Redesigning a minibinder against an HxlR family regulator

The target was a DNA-binding HxlR family transcriptional regulator from Promicromonospora.

Target sequence: MTPISREARLESLTAKMPGGPDSPCDSETHELTRDLMGQVADRWTLLVVASLSDGPQRFSTIQAVVAGVSHRMLSKTLRGLVRDGMVTRTAYAEVPPRVEYELTPLGWKLMDLAHGFVDWAQDHGQQLRDSREQFDRGSAAG

Starting binder sequence: SRESLEYQLRRVTRMHKFVKETYDKILASYFEVEEQIKEEKKKGGDEIRKMALRVLRRVRRIWAGMLIVMKVVLKALEELIKELKEKLAQ

Predicted starting complex, target first:
């Protein structure tokens, strides 16, 4: 059996990525996907989402925990997360009113995906270290 | 065919550009979080500080994992670009 070429393996892998050769995504879905990936790469977005992994939080608590975020930047970040369905804002009927932010099920799924990167990197890093040790022992003989 | 190879090269090149730009953004943010961890460690140890450090370390770990994965993807795309360019040069 002839091994599949590197080109064929890469094409198979990339076909599943957003914007791949036979992606079923329309142009609007493709654009949204790019926007969401940009948001995950955004410093303030991920820090805010991570701060909500410990449960619902008030704006002032989030601002205190996310070191260096301005009121304006935090407000902007939270509005974007609510708009995208990652975070929900709840106003409780109290005096004065209590407002809390919380991850939605979609927001939790994003955190699960993010942890998948950590898991893969940890597994790959261990394999890399083991492979390097084996090679280095063999290379010293050559 | 040549037209098919040129199409594939354009697609892979666009994909590489997108991944590279995202990688660079995350890398810059990763270094900023590293600096923030150092700054937060200098402050007194109350509950807000402990929460801030926990959040920063969580994000640092996530971005480190993302960077490792994206570097692997970038290497694979660069190899494919090289192969497609070699085929087009024939």
């Amino acid at each position: 059996m002839t091994p599949i070429s590197r080109e064929a393996r890469l094409e198979s892998l990339t076909a599943k990525m957003p914007g791949g050769p036979d992606s079923p995504c329309d142009s609007e879905t493709h654009e949204l996907t790019r926007d969401l990936m940009g948001q995950v790469a955004d410093r303030w977005t991920l820090l805010v989402v991570a701060s909500l992994s410990d449960g619902p939080q008030r704006f002032s608590t989030i601002q205190a925990v996310v070191a260096g975020v301005s009121h304006r930047m935090l407000s902007k970040t939270l509005r974007g997360l609510v708009r995208d369905g990652m975070v929900t804002r709840t106003a409780y009927a109290e005096v004065p009113p209590r407002v809390e932010y919380e991850l939605t099920p979609l927001g939790w799924k994003l955190m699960d995906l993010a942890h998948g990167f950590v898991d893969w990197a940890q597994d790959h890093g261990q394999q890399l270290r083991d492979s390097r040790e084996q090679f280095d022992r063999g290379s010293a003989a050559g | 065919s040549r037209e098919s190879l040129e199409y594939q090269l354009r697609r892979v090149t666009r994909m590489h550009k997108f991944v590279k730009e995202t990688y660079d953004k995350i890398l810059a943010s990763y270094f900023e979080v590293e600096e923030q961890i150092k700054e937060e460690k200098k402050k007194g140890g109350d509950e807000i500080r402990k929460m801030a450090l926990r959040v920063l370390r969580r994000v640092r770990r996530i971005w480190a994992g993302m960077l490792i994965v994206m570097k692997v993807v970038l290497k694979a795309l660069e190899e494919l670009i090289k192969e497609l360019k070699e085929k087009l040069a024939q």

Binding was never measured; all structures and outcomes here are computed predictions.

1. M70F and L80I rendered the binder more potent in predicted binding than the starting design. Binder M70 had lacked a steady partner, whereas F70 lay against target M37 and F117. Binder L80 had only grazed target L10, while I80 packed against L10 and L13. Both mutations plausibly covered more hydrophobic surface, so neither could take sole credit. The double mutant became the baseline.

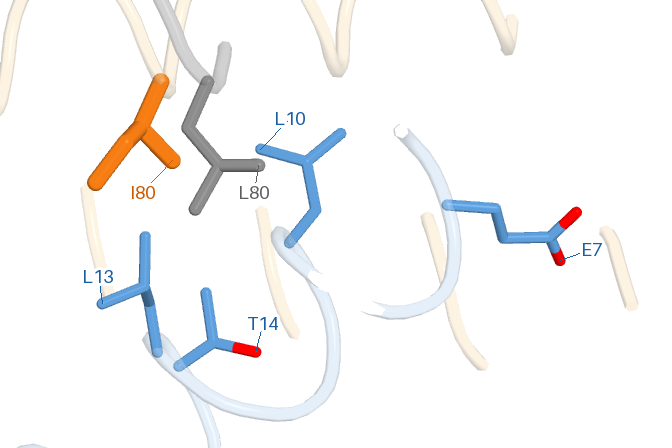
L80I, with the old side chain in gray, the new one in orange, and target E7, L10, L13 and T14 in blue. Dashes in these pictures mark polar contacts in a single prediction; some don't hold up in repeat predictions, and the text doesn't count them.

2. For Q8Y with R11K, the predicted binding outlook was likely neutral. Binder Q8 had hydrogen-bonded to target T14, and binder R11 to the backbone of target T14 and M17. The tyrosine merely brushed target T14 and P21, and the lysine found no lasting contact. These hydrogen bonds were apparently dispensable, or else offset by new packing of binder M66 on target A41. The baseline was kept.

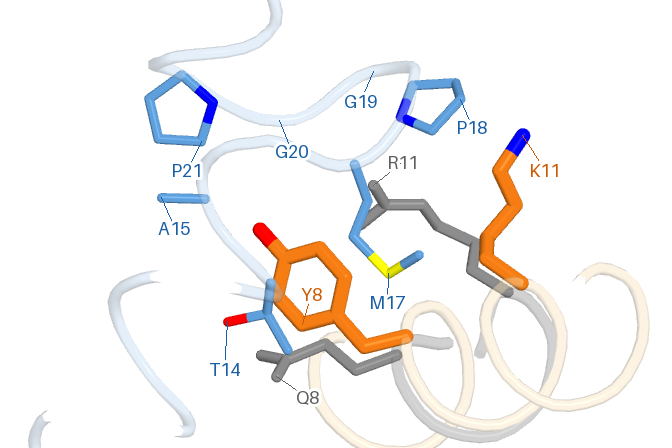
Q8Y and R11K beside target T14, M17, P18 and P21.

3. When R58E, I68V and K87F were modeled, the complex was stabilized. Binder R58 had formed a salt bridge with target D54 and a hydrogen bond to the backbone of target A50. E58 instead rested against target H115 and hydrogen-bonded to it, a pairing that suits a carboxylate because histidine can donate the hydrogen. Binder V68 still met target A121, and binder F87 kept the lysine's contact with target E7 but not L10. Binder S1 also gained backbone hydrogen bonds to target E7 and E11. The contributions could not be separated, and all three mutations entered the baseline.

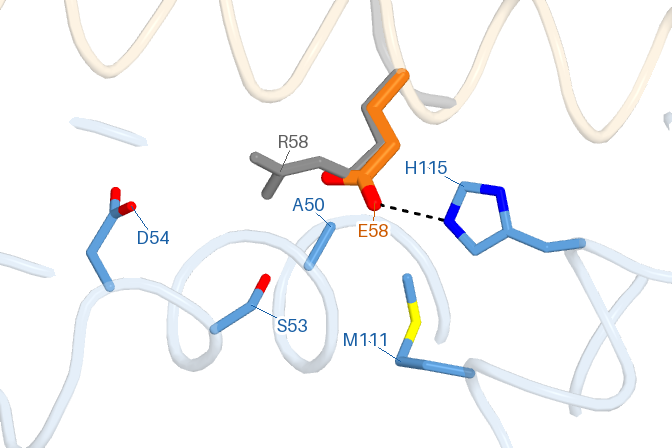
R58E among target A50, D54, M111 and H115.

4. Q8M and M15A were evaluated together, and the computed call was neutral. Methionine at binder position 8 lay against target T14, as glutamine had. Shortening binder M15 to alanine removed its packing on target M17 and P18, and binder S1 lost its hydrogen bonds. The contacts did not explain why these losses were tolerated. Neither mutation was retained.

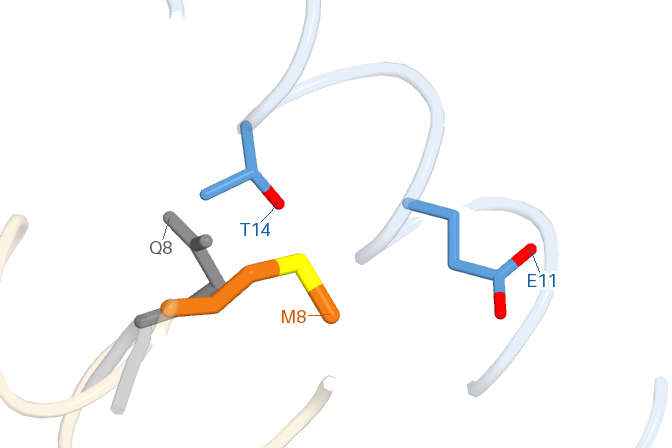
Q8M next to target E11 and T14.

5. In the model, L5G, I26P and E86I appeared to leave the binder worse at binding the target. Binder L5 had nestled against target E7, L10 and E11, and glycine kept none of this. Binder I86 could not replace the glutamate's salt bridge to target R6. Binder P26 still touched target A41, but proline, like glycine, tends to destabilize a helix. Lost packing, lost charge pairing or a weakened first helix could each have been responsible. The baseline stood.

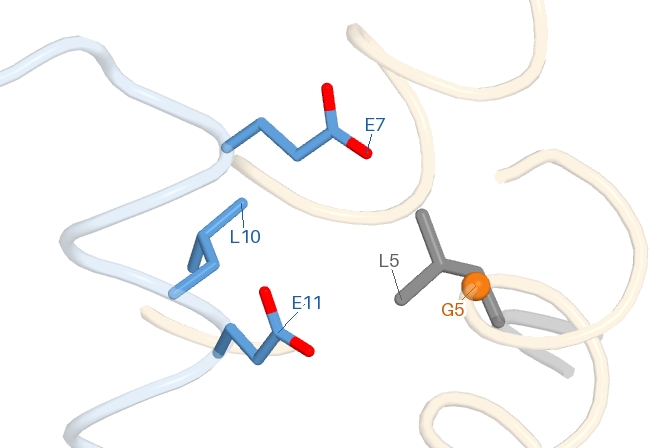
L5G opposite target E7, L10 and E11.

6. Consider Q8M with M66E, which tended to worsen predicted binding. Both positions kept their partners: target T14 for binder residue 8, and target V40 and F117 for binder residue 66. Since Q8M had been part of a neutral pair in step 4, suspicion fell on M66E. A carboxylate gives up favorable interactions with water when it sits against nonpolar groups, which may have been costly in this design. The pair was discarded.

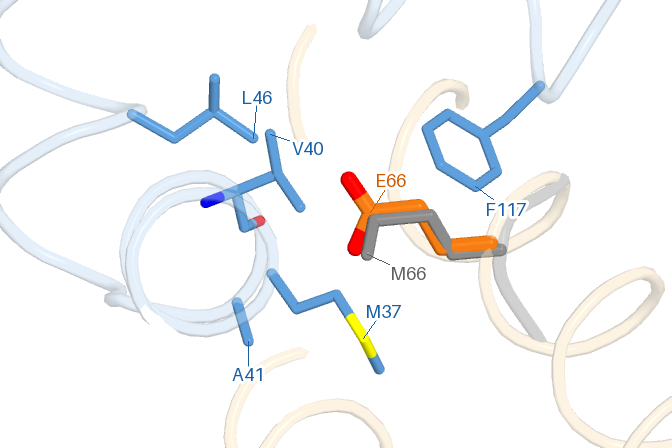
M66E with target M37, V40, A41, L46 and F117.

7. Q8M and Q90E rendered the binder neither more nor less potent in the prediction. Binder residue 8 shifted from target T14 to M17 and P21. At the binder's C-terminus, Q90 had hardly reached target R6, whereas E90 formed salt bridges with R6 and R9. The charges were complementary, but binder S1 lost its hydrogen bonds, and exposed salt bridges often contribute little. The baseline did not change.

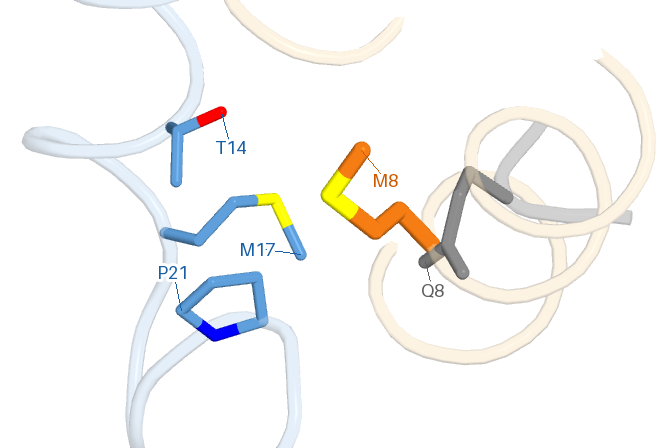
Q8M near target T14, M17 and P21.

8. For Q8M, M66E and L84I, the computed binding outlook was likely negative. Binder M8 stayed on target T14, and binder I84 touched target L10 as leucine had. Binder E66 again put a charge where methionine had met target V40 and F117. The resemblance to step 6 supported the same inference, although both steps included Q8M and so did not isolate the glutamate. None of the three was carried forward.

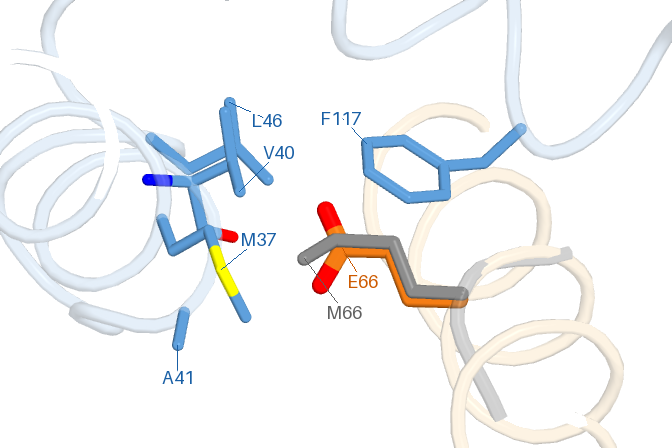
M66E facing target V40, F117 and their neighbors.

9. When A52H and I80V were modeled, the complex was destabilized. Binder H52 kept alanine's packing on target V65, hydrogen-bonded to its backbone and reached target A67. However, binder Q36 and E40 lost that same A67, and binder V55 lost target L47. The shorter binder V80 held target L13 but gave up M17. Crowding by histidine or thinner packing by valine may have outweighed the added hydrogen bond. The baseline was retained.

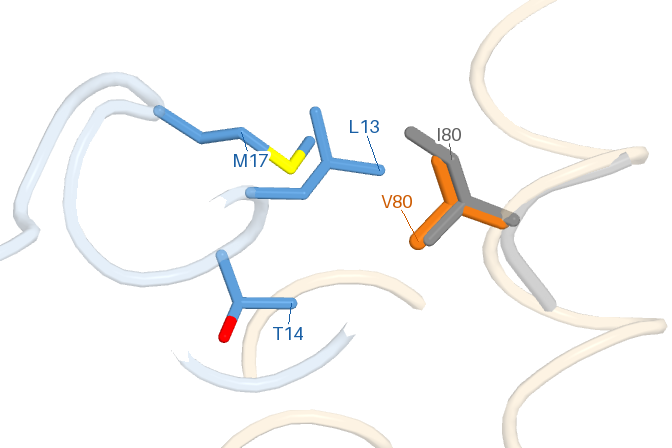
I80V alongside target L13, T14 and M17.

10. I26V and M51Y were evaluated for their effect on predicted binding, and the call was neutral. Binder V26 preserved the contact with target A41. Binder M51 had packed against target V65; the tyrosine added target S51 and D54 and hydrogen-bonded to the S51 backbone. Meanwhile, binder V55 lost target L47, perhaps cancelling any benefit from the ring's wider reach. The baseline remained in place.

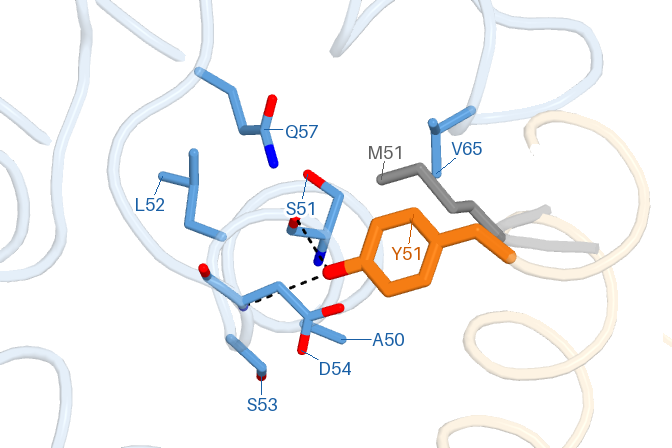
M51Y with target S51, D54, Q57 and V65.

11. In the model, Q36M, R49N and K75A appeared to leave the binder no better or worse at binding. Binder residue 36 leaned on target A67 as either glutamine or methionine, which are similar in length. Binder positions 49 and 75 had no stable contact with the target before or after, so there was probably little to gain or lose. The mutations were set aside.

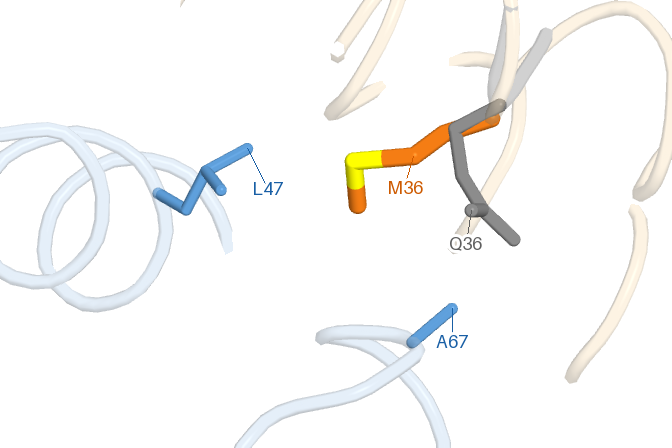
Q36M near target L47 and A67.

12. Consider I26V with E32Y, which tended to improve predicted binding. Binder E32 had packed against target R43 and formed a salt bridge with it. Y32 gave up the charge pairing but lay against target R43 and W44 and hydrogen-bonded to the backbone of target A67. Binder S29 also gained a hydrogen bond and packing with that arginine, while binder V26 stayed on target A41. Because I26V had belonged to a neutral pair in step 10, the tyrosine was the likelier cause, its ring suiting the flat arginine and tryptophan side chains. Both mutations joined the baseline.

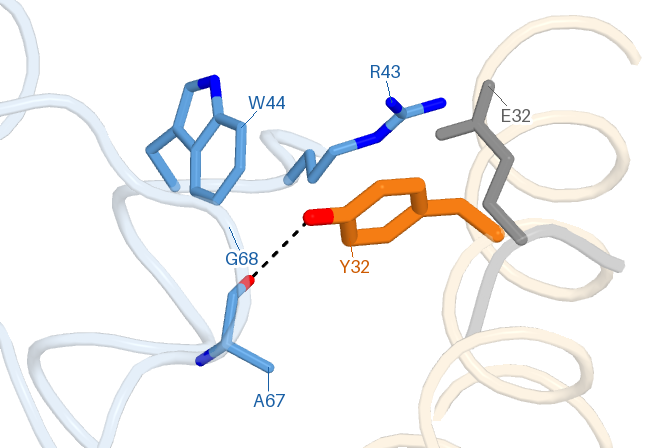
E32Y among target R43, W44, A67 and G68.

13. Q36M and M66E rendered the modeled binder neither more nor less potent. Binder M36 kept target A67, and binder E66 kept target V40 and F117 while losing A41. Elsewhere, binder E40 gained target A67 and binder W63 gained target L47, though binder S1 lost its hydrogen bonds. This qualified steps 6 and 8: any penalty for glutamate at position 66 seemed to depend on the rest of the sequence. The baseline was unchanged.

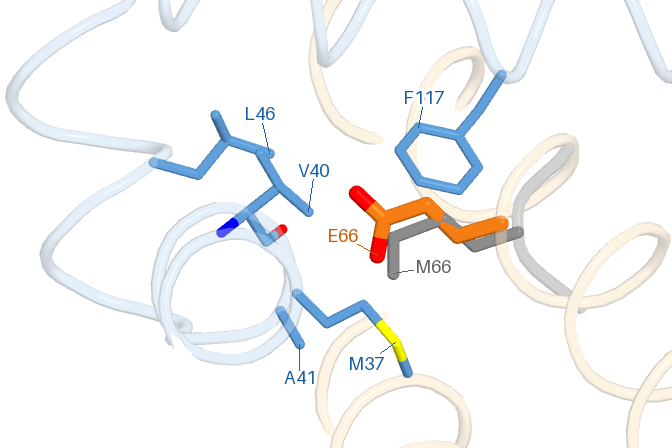
M66E beside target V40, A41, L46 and F117.

14. For E40M, M66F and V68H, the predicted binding outlook was likely neutral. Binder residue 40 only skimmed target A67 in either form. Binder F66 retained target A41 and F117 but lost V40. Binder H68 kept valine's contact with target A121, added target W120 and hydrogen-bonded to target H124. The larger rings seemed to be accommodated, though opposing effects could have been hidden in the combination. None was adopted.

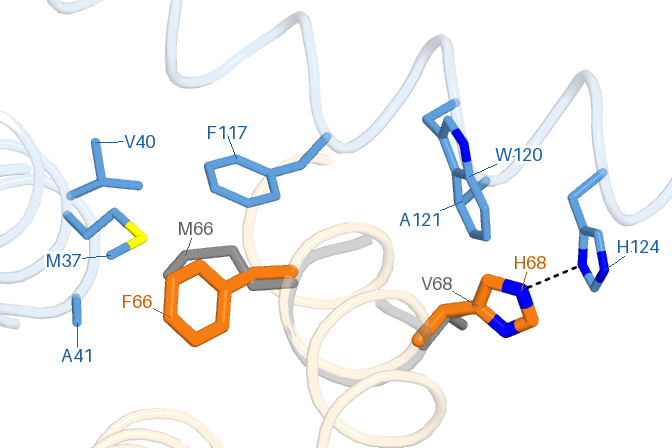
M66F and V68H with target V40, A41, F117, W120, A121 and H124.

15. When M66E and Q90E were modeled, the stability of the complex was essentially unaffected. Binder E66 again touched target V40 and F117 without A41, and binder E90 replaced a glancing contact with salt bridges to target R6 and R9. Those bridges might have compensated for E66, but step 13 had been neutral without them. The contacts left unclear why glutamate was tolerated on this baseline, which was kept as it was.

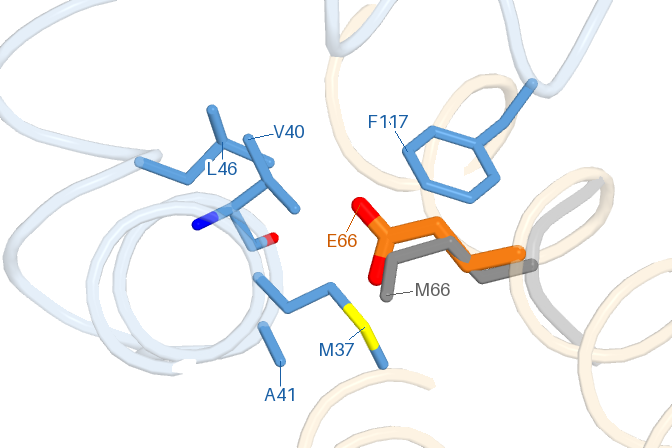
M66E set against target M37, V40, A41 and F117.

16. V69I, E83D and L84M were evaluated, and the computed call was neutral. Binder I69 met target F117 and W120 just as valine had. The shorter binder D83 kept the salt bridge to target R9 but lost the one to R6. Binder M84 only grazed target L10 and T14, where leucine had packed against L10. These conservative changes may have altered too little to matter, and they were not retained.

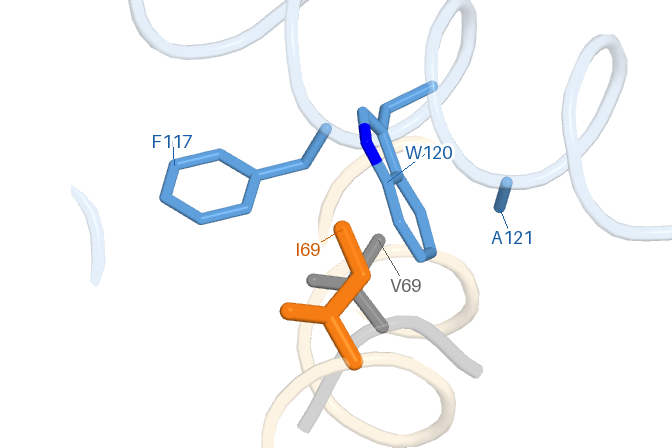
V69I next to target F117, W120 and A121.

The best design was the baseline from step 12, which carried I26V, E32Y, R58E, I68V, M70F, L80I and K87F. It was predicted to bind far better than the starting design, and its interface was modeled with confidence.

Final binder sequence: SRESLEYQLRRVTRMHKFVKETYDKVLASYFYVEEQIKEEKKKGGDEIRKMALRVLREVRRIWAGMLVVFKVVLKALEEIIKELKEFLAQ

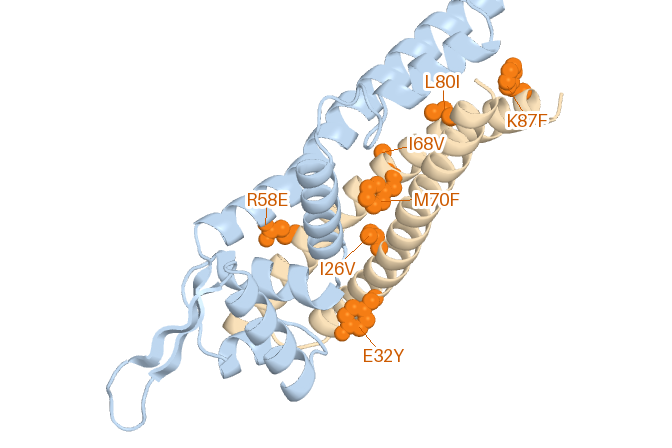
The whole final complex, with the target in pale blue, the binder in pale orange, and side chains that differ from the start as orange spheres.

The predictions favored a long, mostly hydrophobic face on the binder's second helix. Binder I48, M51, A52 and V55 surrounded target V65, and binder V59, I62 and W63 covered target L46. Binder M66, V69 and F70 gathered around target F117, while binder I80 reached target L13 and M17. On the first helix, binder L5 packed against target E7, L10 and E11.

The favored combinations also placed a tyrosine at binder position 32 against target R43 and W44, and a glutamate at binder position 58 beside target H115. They retained acidic side chains at binder positions 83 and 86 opposite target R6.

The predictions disfavored combinations that put glycine and proline into the first helix while removing binder E86, or that enlarged binder A52 while shortening I80. A nonpolar residue was the safer choice at binder position 66, where designs with glutamate fared worse or no better. Extra hydrogen bonds or salt bridges from binder positions 51, 68 and 90 came with no net predicted gain. Since every step changed several residues, these preferences for individual positions remain inferences.